Engineer: The target is the nickel uptake substrate-specific transmembrane region from Rosistilla, possibly a single domain of it.

Target sequence: MRNLITTLRLALCSLPLLVGCGQQQFPGEQPVFPIEGVVTVDGKPVENIQIALHPAGDLNAEKPFYPQGFTDAEGNVKVSTYADGDGAPAGDYRVTFVLKEYNLLSRSFTGPNRLSAQYADSAKTPITLSVGPDQSNDLGKLDFESN

Starting minibinder: SYEEVISEVFKKYPEYKYFIREEDDDKFIVIVRDPDGNLLLRMFNRKNSIVAFIPPDPEGPEFDVYELTPDSDKELKDLAKELLEFALEKLENQ

Co-folded model of the target and the binder:
């Protein structure tokens, strides 16, 4: 039996109340909202660009959450926080981008970063996103030059 | 299930606090934290791979990112077990 213990919010039970009946969430879990965007490098879509959202403002969670994503083969952004593709909590973010080549022997992305170092630094990246419930959370089209 | 595979691995590493969510037999995410609540590991599946993010090493890159893709002998749940064991062993040796 699969257990959906971390995202399901249960209403008060109408049957005998169960001890522990309540929200099944990660500690400090917040509602999340999908994020869109298309990324190209030298005008072409590139898969496996690593994307991270660094909160720029108030953190409502007891512990930091780490929205992270990849681009797909068409350069589409997919960001995940608590489940694949679920997006990120509401807030203002500085957005970092890293492109490293996959190494088959180490099975990891260990090549040199093909994007300018400023995009990998959460303090220096010029790219930001304000995420919210009643809006399109869209990075738009972003074209990077490779190094 | 991913929860069964992952919980079996953590029996061998009882010092780690972890949280897991699985949506049917289709999607999962594991978050591992140290005793102070800092992120040590985030592992999840993509459509056809298992991915792990290990946060910054003080001396290294910001994130180490690993990805395992199925071959003819292994399914995604086998890869989740393999990658988690590798990641936890890596953390043990730091």
């Amino acid at each position: 039996m699969r257990n959906l213990i971390t995202t399901l919010r249960l209403a008060l039970c109408s049957l005998p109340l169960l001890v522990g009946c309540g929200q099944q969430q990660f500690p400090g879990e917040q509602p999340v909202f999908p994020i869109e965007g298309v990324v190209t490098v030298d005008g072409k879509p590139v898969e496996n660009i690593q994307i991270a959202l660094h909160p720029a403002g108030d953190l409502n969670a007891e512990k930091p959450f780490y929205p992270q994503g990849f681009t797909d083969a068409e350069g589409n952004v997919k960001v995940s926080t608590y489940a694949d593709g679920d997006g990120a909590p509401a807030g203002d973010y500085r957005v970092t981008f890293v492109l490293k080549e996959y190494n088959l022997l180490s099975r990891s992305f260990t090549g040199p970063n093909r994007l300018s170092a400023q995009y990998a630094d959460s303090a220096k990246t010029p790219i930001t996103l304000s995420v919210g419930p009643d809006q399109s959370n869209d990075l738009g089209k972003l074209d990077f030059e490779s190094n | 299930s991913y929860e069964e595979v992952i919980s079996e691995v953590f029996k061998k590493y009882p010092e780690y606090k972890y949280f897991i969510r699985e949506e049917d037999d289709d999607k999962f995410i594991v978050i591992v934290r140290d005793p102070d609540g800092n992120l040590l590991l985030r592992m999840f599946n993509r459509k056809n791979s298992i991915v792990a993010f290990i946060p910054p090493d003080p001396e290294g890159p910001e994130f180490d990112v690993y990805e395992l893709t199925p071959d003819s002998d292994k399914e995604l749940k086998d890869l989740a077990k393999e990658l988690l064991e590798f990641a936890l062993e890596k953390l043990e040796n730091q």

All structures and effects on binding here are a prediction model's plausible guesses, not measurements.

What happens with the binder replacements R42Y in strand 3, E59G in a loop and E67M in strand 5?

Analyst: Together they are predicted to stabilize the complex, so this design becomes the parent for subsequent replacements. R42 hydrogen-bonds to target Q68 and the backbone of Y66, S80 and T81. Tyrosine keeps the bond to target Y66 and lies against Y66 and Q68. M67 retains the backbone bonds to target Y102 and R107 and adds packing on Y102. Position 59 makes no lasting contact either way. The extra packing may help, but no replacement can be credited alone.

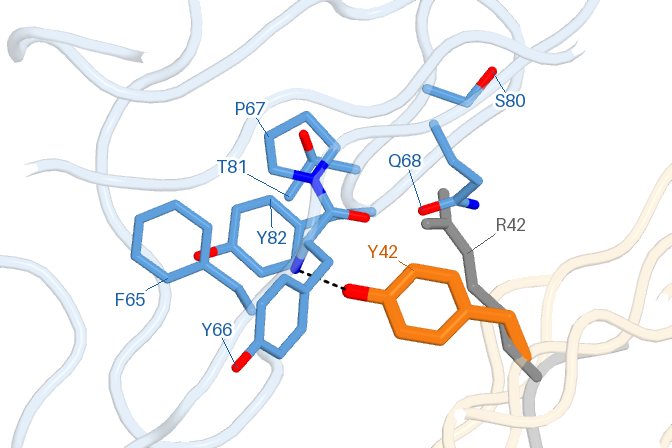
R42Y near target Y66, Q68, S80 and T81, with the old side chain gray, the new one orange and target residues blue. Only one of the repeated predictions is pictured each time, with dashes for its possible hydrogen bonds; the text counts only contacts that most of the models share.

Engineer: What about K27Y in strand 2 with L39Y in a loop?

Analyst: That pair is expected to reduce affinity sharply, and the parent stays. There, K27 forms a salt bridge with target D84, and L39 rests on target Y66. The tyrosines remove a charge and add bulk, but the variant cannot be placed reliably, so the cause is uncertain.

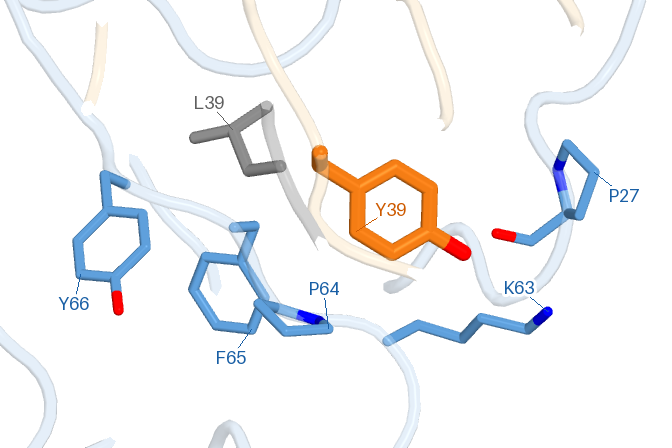
L39Y laid onto the parent's pose, near target P64, F65 and Y66.

Engineer: And K27F with L39K, at the same positions?

Analyst: These are predicted to destabilize the complex and are dropped. F27 touches target A83 and D84 but cannot form a salt bridge, while K39 loses the contact with target Y66. Either the lost charge pair or the lost nonpolar packing could be responsible.

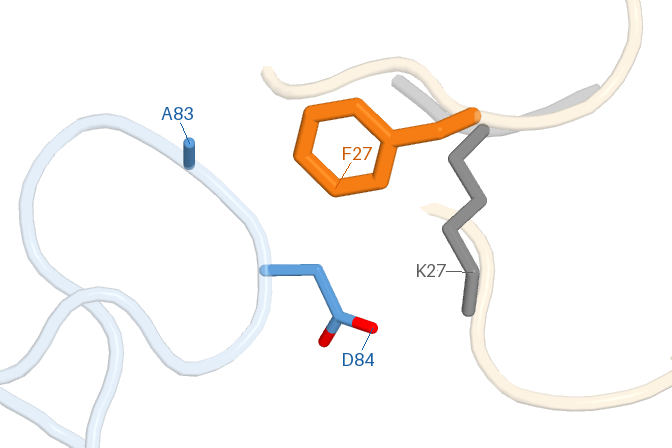
K27F beside target A83 and D84.

Engineer: How do V65R in strand 5 and E82F in helix 2 fare?

Analyst: A large drop in affinity is expected, so neither is kept. R65 preserves valine's contacts with target Q50 and F109 and adds a bond to the backbone of target N48. F82, however, gives up the salt bridge to target R107 with nothing steady in return. The binder also shifts, and its K27 parts from target D84, so the damage may extend beyond the replaced positions.

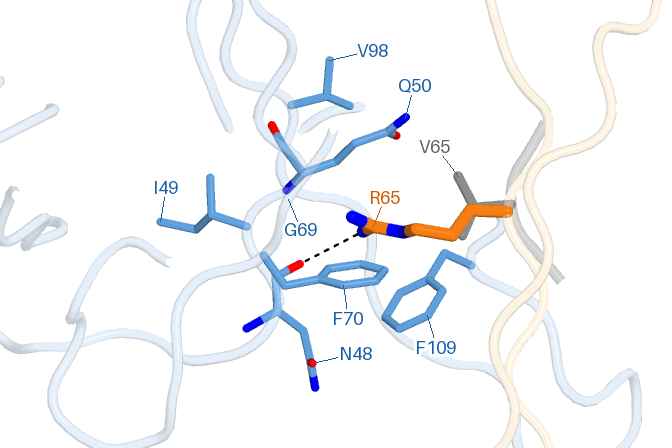
V65R among target N48, Q50, F70 and F109.

Engineer: Suppose Y42I is paired with E82Y.

Analyst: This step is predicted to destabilize the complex greatly, leaving the parent in place. No trustworthy arrangement emerges for the variant. Chemically, isoleucine's side chain cannot hydrogen-bond to the backbone of target Y66, and tyrosine lacks the charge that pairs with target R107. Either loss might matter.

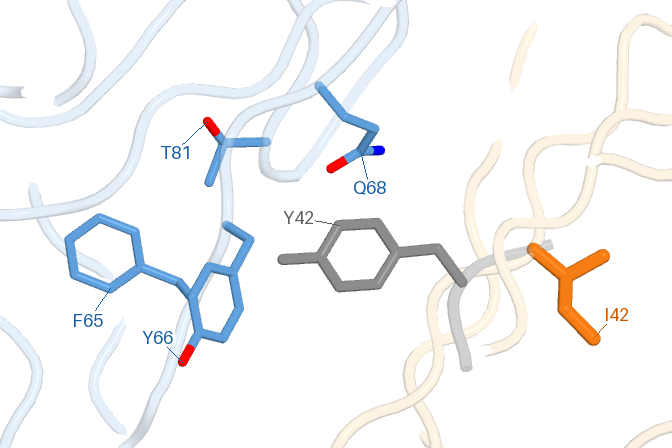
Y42I laid onto the parent's pose, near target Y66, Q68 and T81.

Engineer: What does Y42L do alongside M67F?

Analyst: Expected affinity falls steeply, and both are discarded. Leucine also removes the polar group at 42, while phenylalanine puts a rigid ring where flexible methionine fits against target Y102 and F109. These are only possible causes, because the variant's placement is too uncertain to read contacts from.

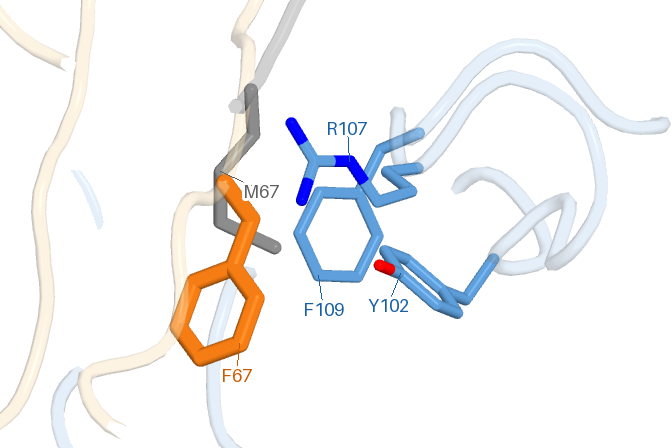
M67F with target Y102, R107 and F109.

Engineer: How about Y42Q and R46F in strand 3, with F53W in strand 4?

Analyst: The combination is expected to reduce affinity, so the parent stands. W53 extends its packing from target Q68 and F70 to Q50 and G69. Q42 bonds to target Q68 but leaves target Y66. F46 still touches target F70, yet loses arginine's salt bridge to E47 and hydrogen bonds to N48 and the T71 backbone. Those losses plausibly outweigh the larger ring's coverage.

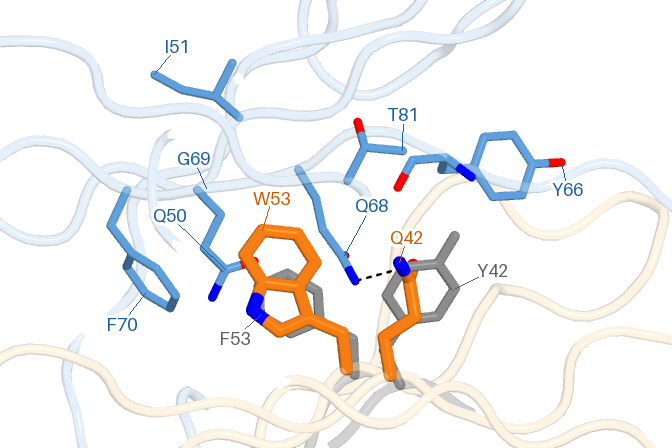
F53W and Y42Q near target Q50, Y66, Q68 and F70.

Engineer: What comes of R33P in strand 2 and L68F in strand 5?

Analyst: They are expected to enhance affinity, and both enter the parent. Proline loses arginine's bond to the backbone of target P64 and only grazes target Y66. F68 leans on target R107, as leucine does. Elsewhere, binder R21 gains packing on target Y82 and binder I31 on target Y66, while some other contacts disappear. The sheet may settle more favorably, but the local contacts do not explain the gain.

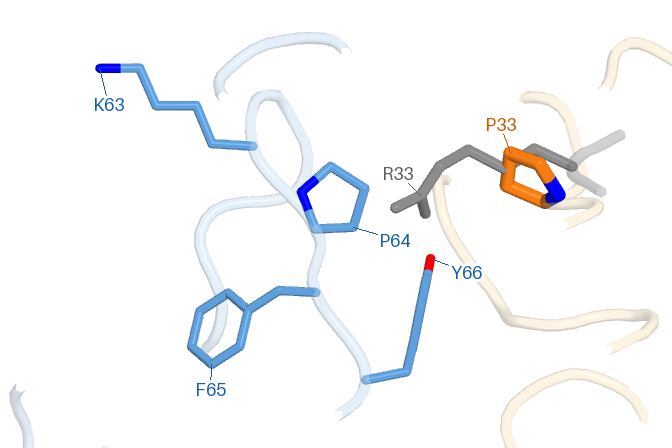
R33P near target K63, P64, F65 and Y66.

Engineer: And F19L in strand 1, together with L39R?

Analyst: The prediction is a less stable complex, so neither carries forward. L19 keeps target F26 but exchanges P27 for Q24. R39 loses hold of target Y66, as do binder I31 and G37. Lysine at 39 loses the same contact, which suggests that this spot suits leucine better than a long, charged side chain, though neither replacement occurs alone.

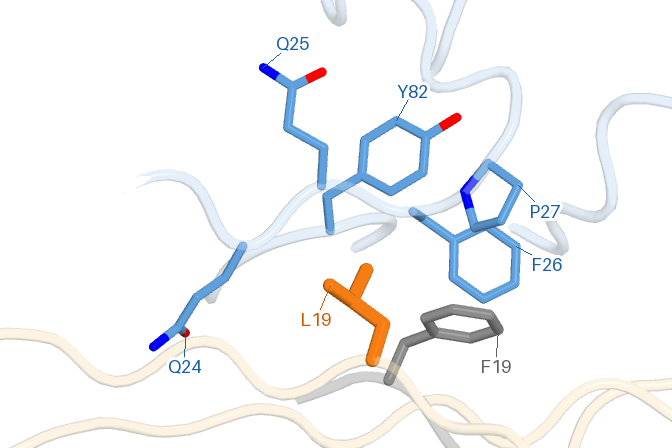
F19L beside target Q24, F26 and P27.

Engineer: Take I29F in strand 2, V51K in strand 4 and P61Q in a loop.

Analyst: These are predicted to destabilize the complex and are set aside. Each adds contacts: F29 spreads from target A83 onto F26, T81 and Y82, K51 bonds to target N48, and Q61 bonds to target S122. However, binder K27 loses target D84, and binder R21 loses target Y82. The new contacts may displace more useful ones.

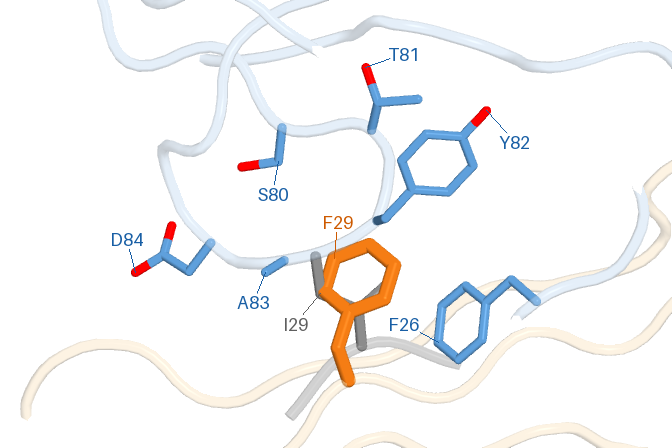
I29F among target F26, T81, Y82 and A83.

Engineer: What if F19A accompanies the reversal F68L?

Analyst: Predicted affinity is essentially unchanged, and the parent keeps F19 and F68. Alanine still touches target F26, though not P27, and either residue at 68 lies against target R107. Unless the effects cancel, neither ring seems essential.

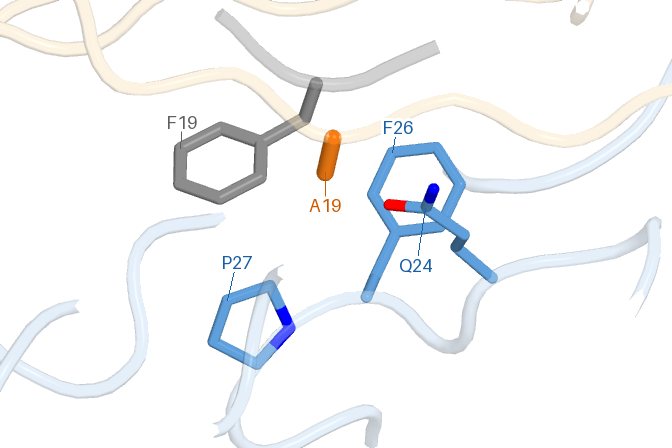
F19A with target Q24, F26 and P27.

Engineer: How does Y42S with M67D turn out?

Analyst: This step is predicted to stabilize the complex and gives the new parent. Serine hydrogen-bonds to target Q68, replacing tyrosine's packing there and its bond, in the outgoing parent, to the backbone of target S80. D67 keeps methionine's contacts, including backbone bonds that need no particular side chain. Binder I29 gains target Y82, and binder I31 gains target P64. A small polar residue at 42 may let the sheet sit closer, but its effect cannot be separated from that of D67.

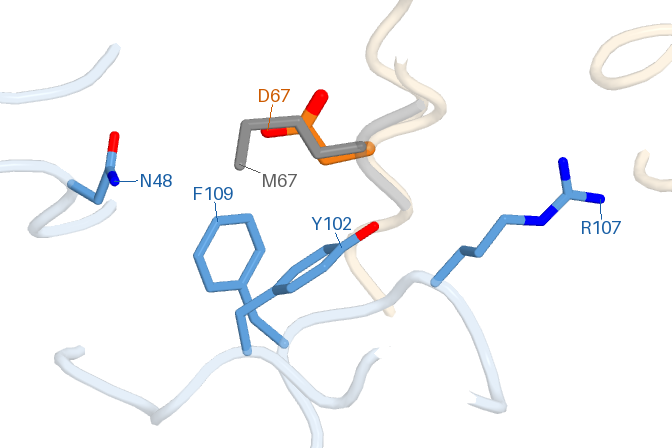
M67D near target Y102, R107 and F109.

Engineer: What about R46Q with Y66E, in the binder's own strand 5?

Analyst: They are expected to reduce affinity greatly and are not adopted. Q46 only brushes target N48 and F70, where arginine bonds and packs. E66 loses tyrosine's contact with target S108. The flanking binder residues V65 and D67 also lose backbone bonds to target F109 and Y102, suggesting that the strand pairing loosens.

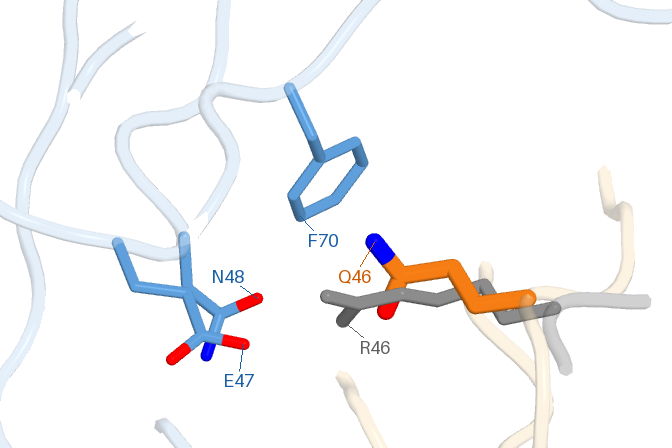
R46Q beside target E47, N48 and F70.

Engineer: And the loop replacements N38M and P61D?

Analyst: Strong destabilization is predicted, so the parent is retained. M38 gains packing on target L59, and D61 hydrogen-bonds to target S122. But the aspartate also sits close to target D121, and binder I31 and G37 lose target Y66. Repulsion between the acids and the disturbed packing could both contribute.

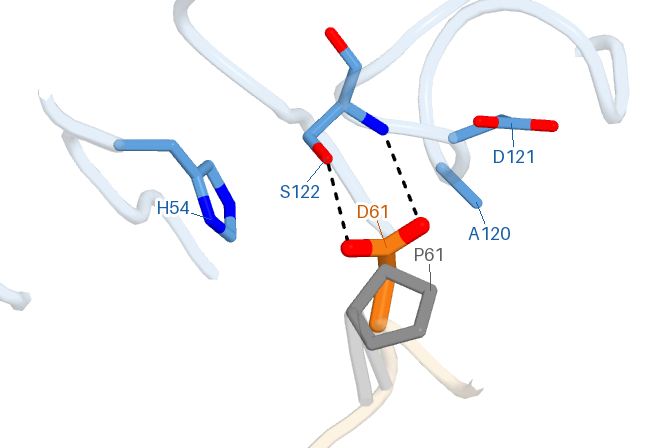
P61D near target H54, A120, D121 and S122.

Engineer: What do V51L and F53T do in strand 4?

Analyst: They are expected to reduce affinity by a wide margin, and neither is kept. L51 still meets target F70. T53 gains a hydrogen bond to target Q68 but loses F70, as does binder R46. A small polar side chain probably cannot replace the ring's coverage there, although the bulkier leucine may share the blame.

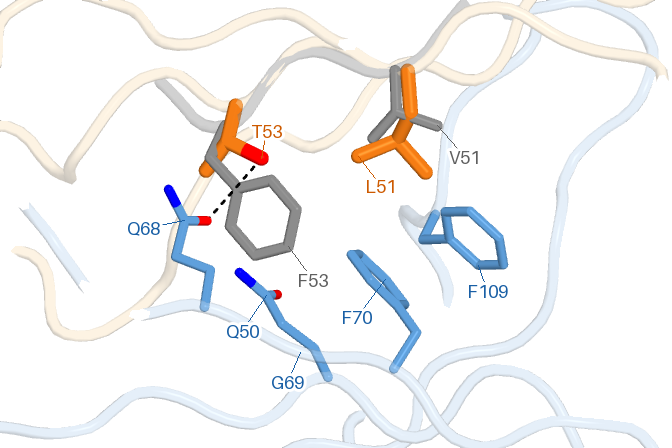
F53T and V51L near target Q50, Q68 and F70.

Engineer: Which design is best overall?

Analyst: The parent carrying R33P, R42S, E59G, E67D and L68F relative to the start. It is predicted to form a far more stable complex than the starting design.

Its sequence: SYEEVISEVFKKYPEYKYFIREEDDDKFIVIVPDPDGNLLLSMFNRKNSIVAFIPPDPGGPEFDVYDFTPDSDKELKDLAKELLEFALEKLENQ

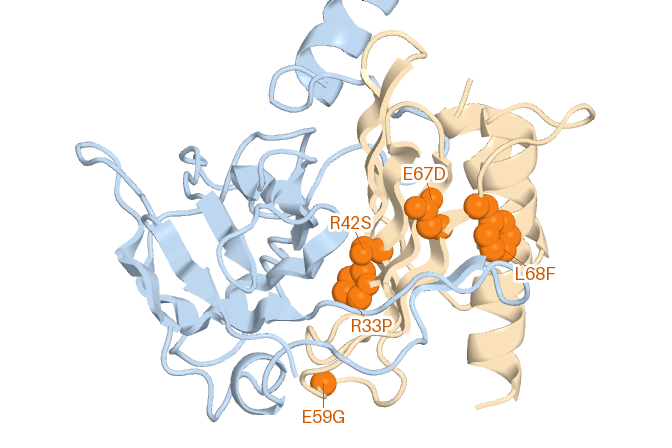
The whole final complex, with the target pale blue, the binder pale orange and side chains that differ from the start as orange spheres.

Engineer: What does this target want from a binder?

Analyst: The predictions favor a sheet that covers exposed aromatic residues, though the preferences are inferred from combined replacements. Nonpolar F44, V51, F53 and V65 surround target F70. I31, P33 and L39 meet target Y66, while I29 reaches target F26 and Y82. Binder positions 65 and 67 pair through the backbone with target F109 and R107, with the tyrosine between them resting on target S108.

Around that core, they favor K27 opposite target D84, E82 opposite target R107, R46 reaching target N48, and serine at 42 alongside aspartate at 67. Positions 19 and 68 appear more tolerant. They argue against isoleucine or leucine at 42, positive charge at 39, an acid at 61, a small polar residue at 53, and added bulk that costs an existing salt bridge.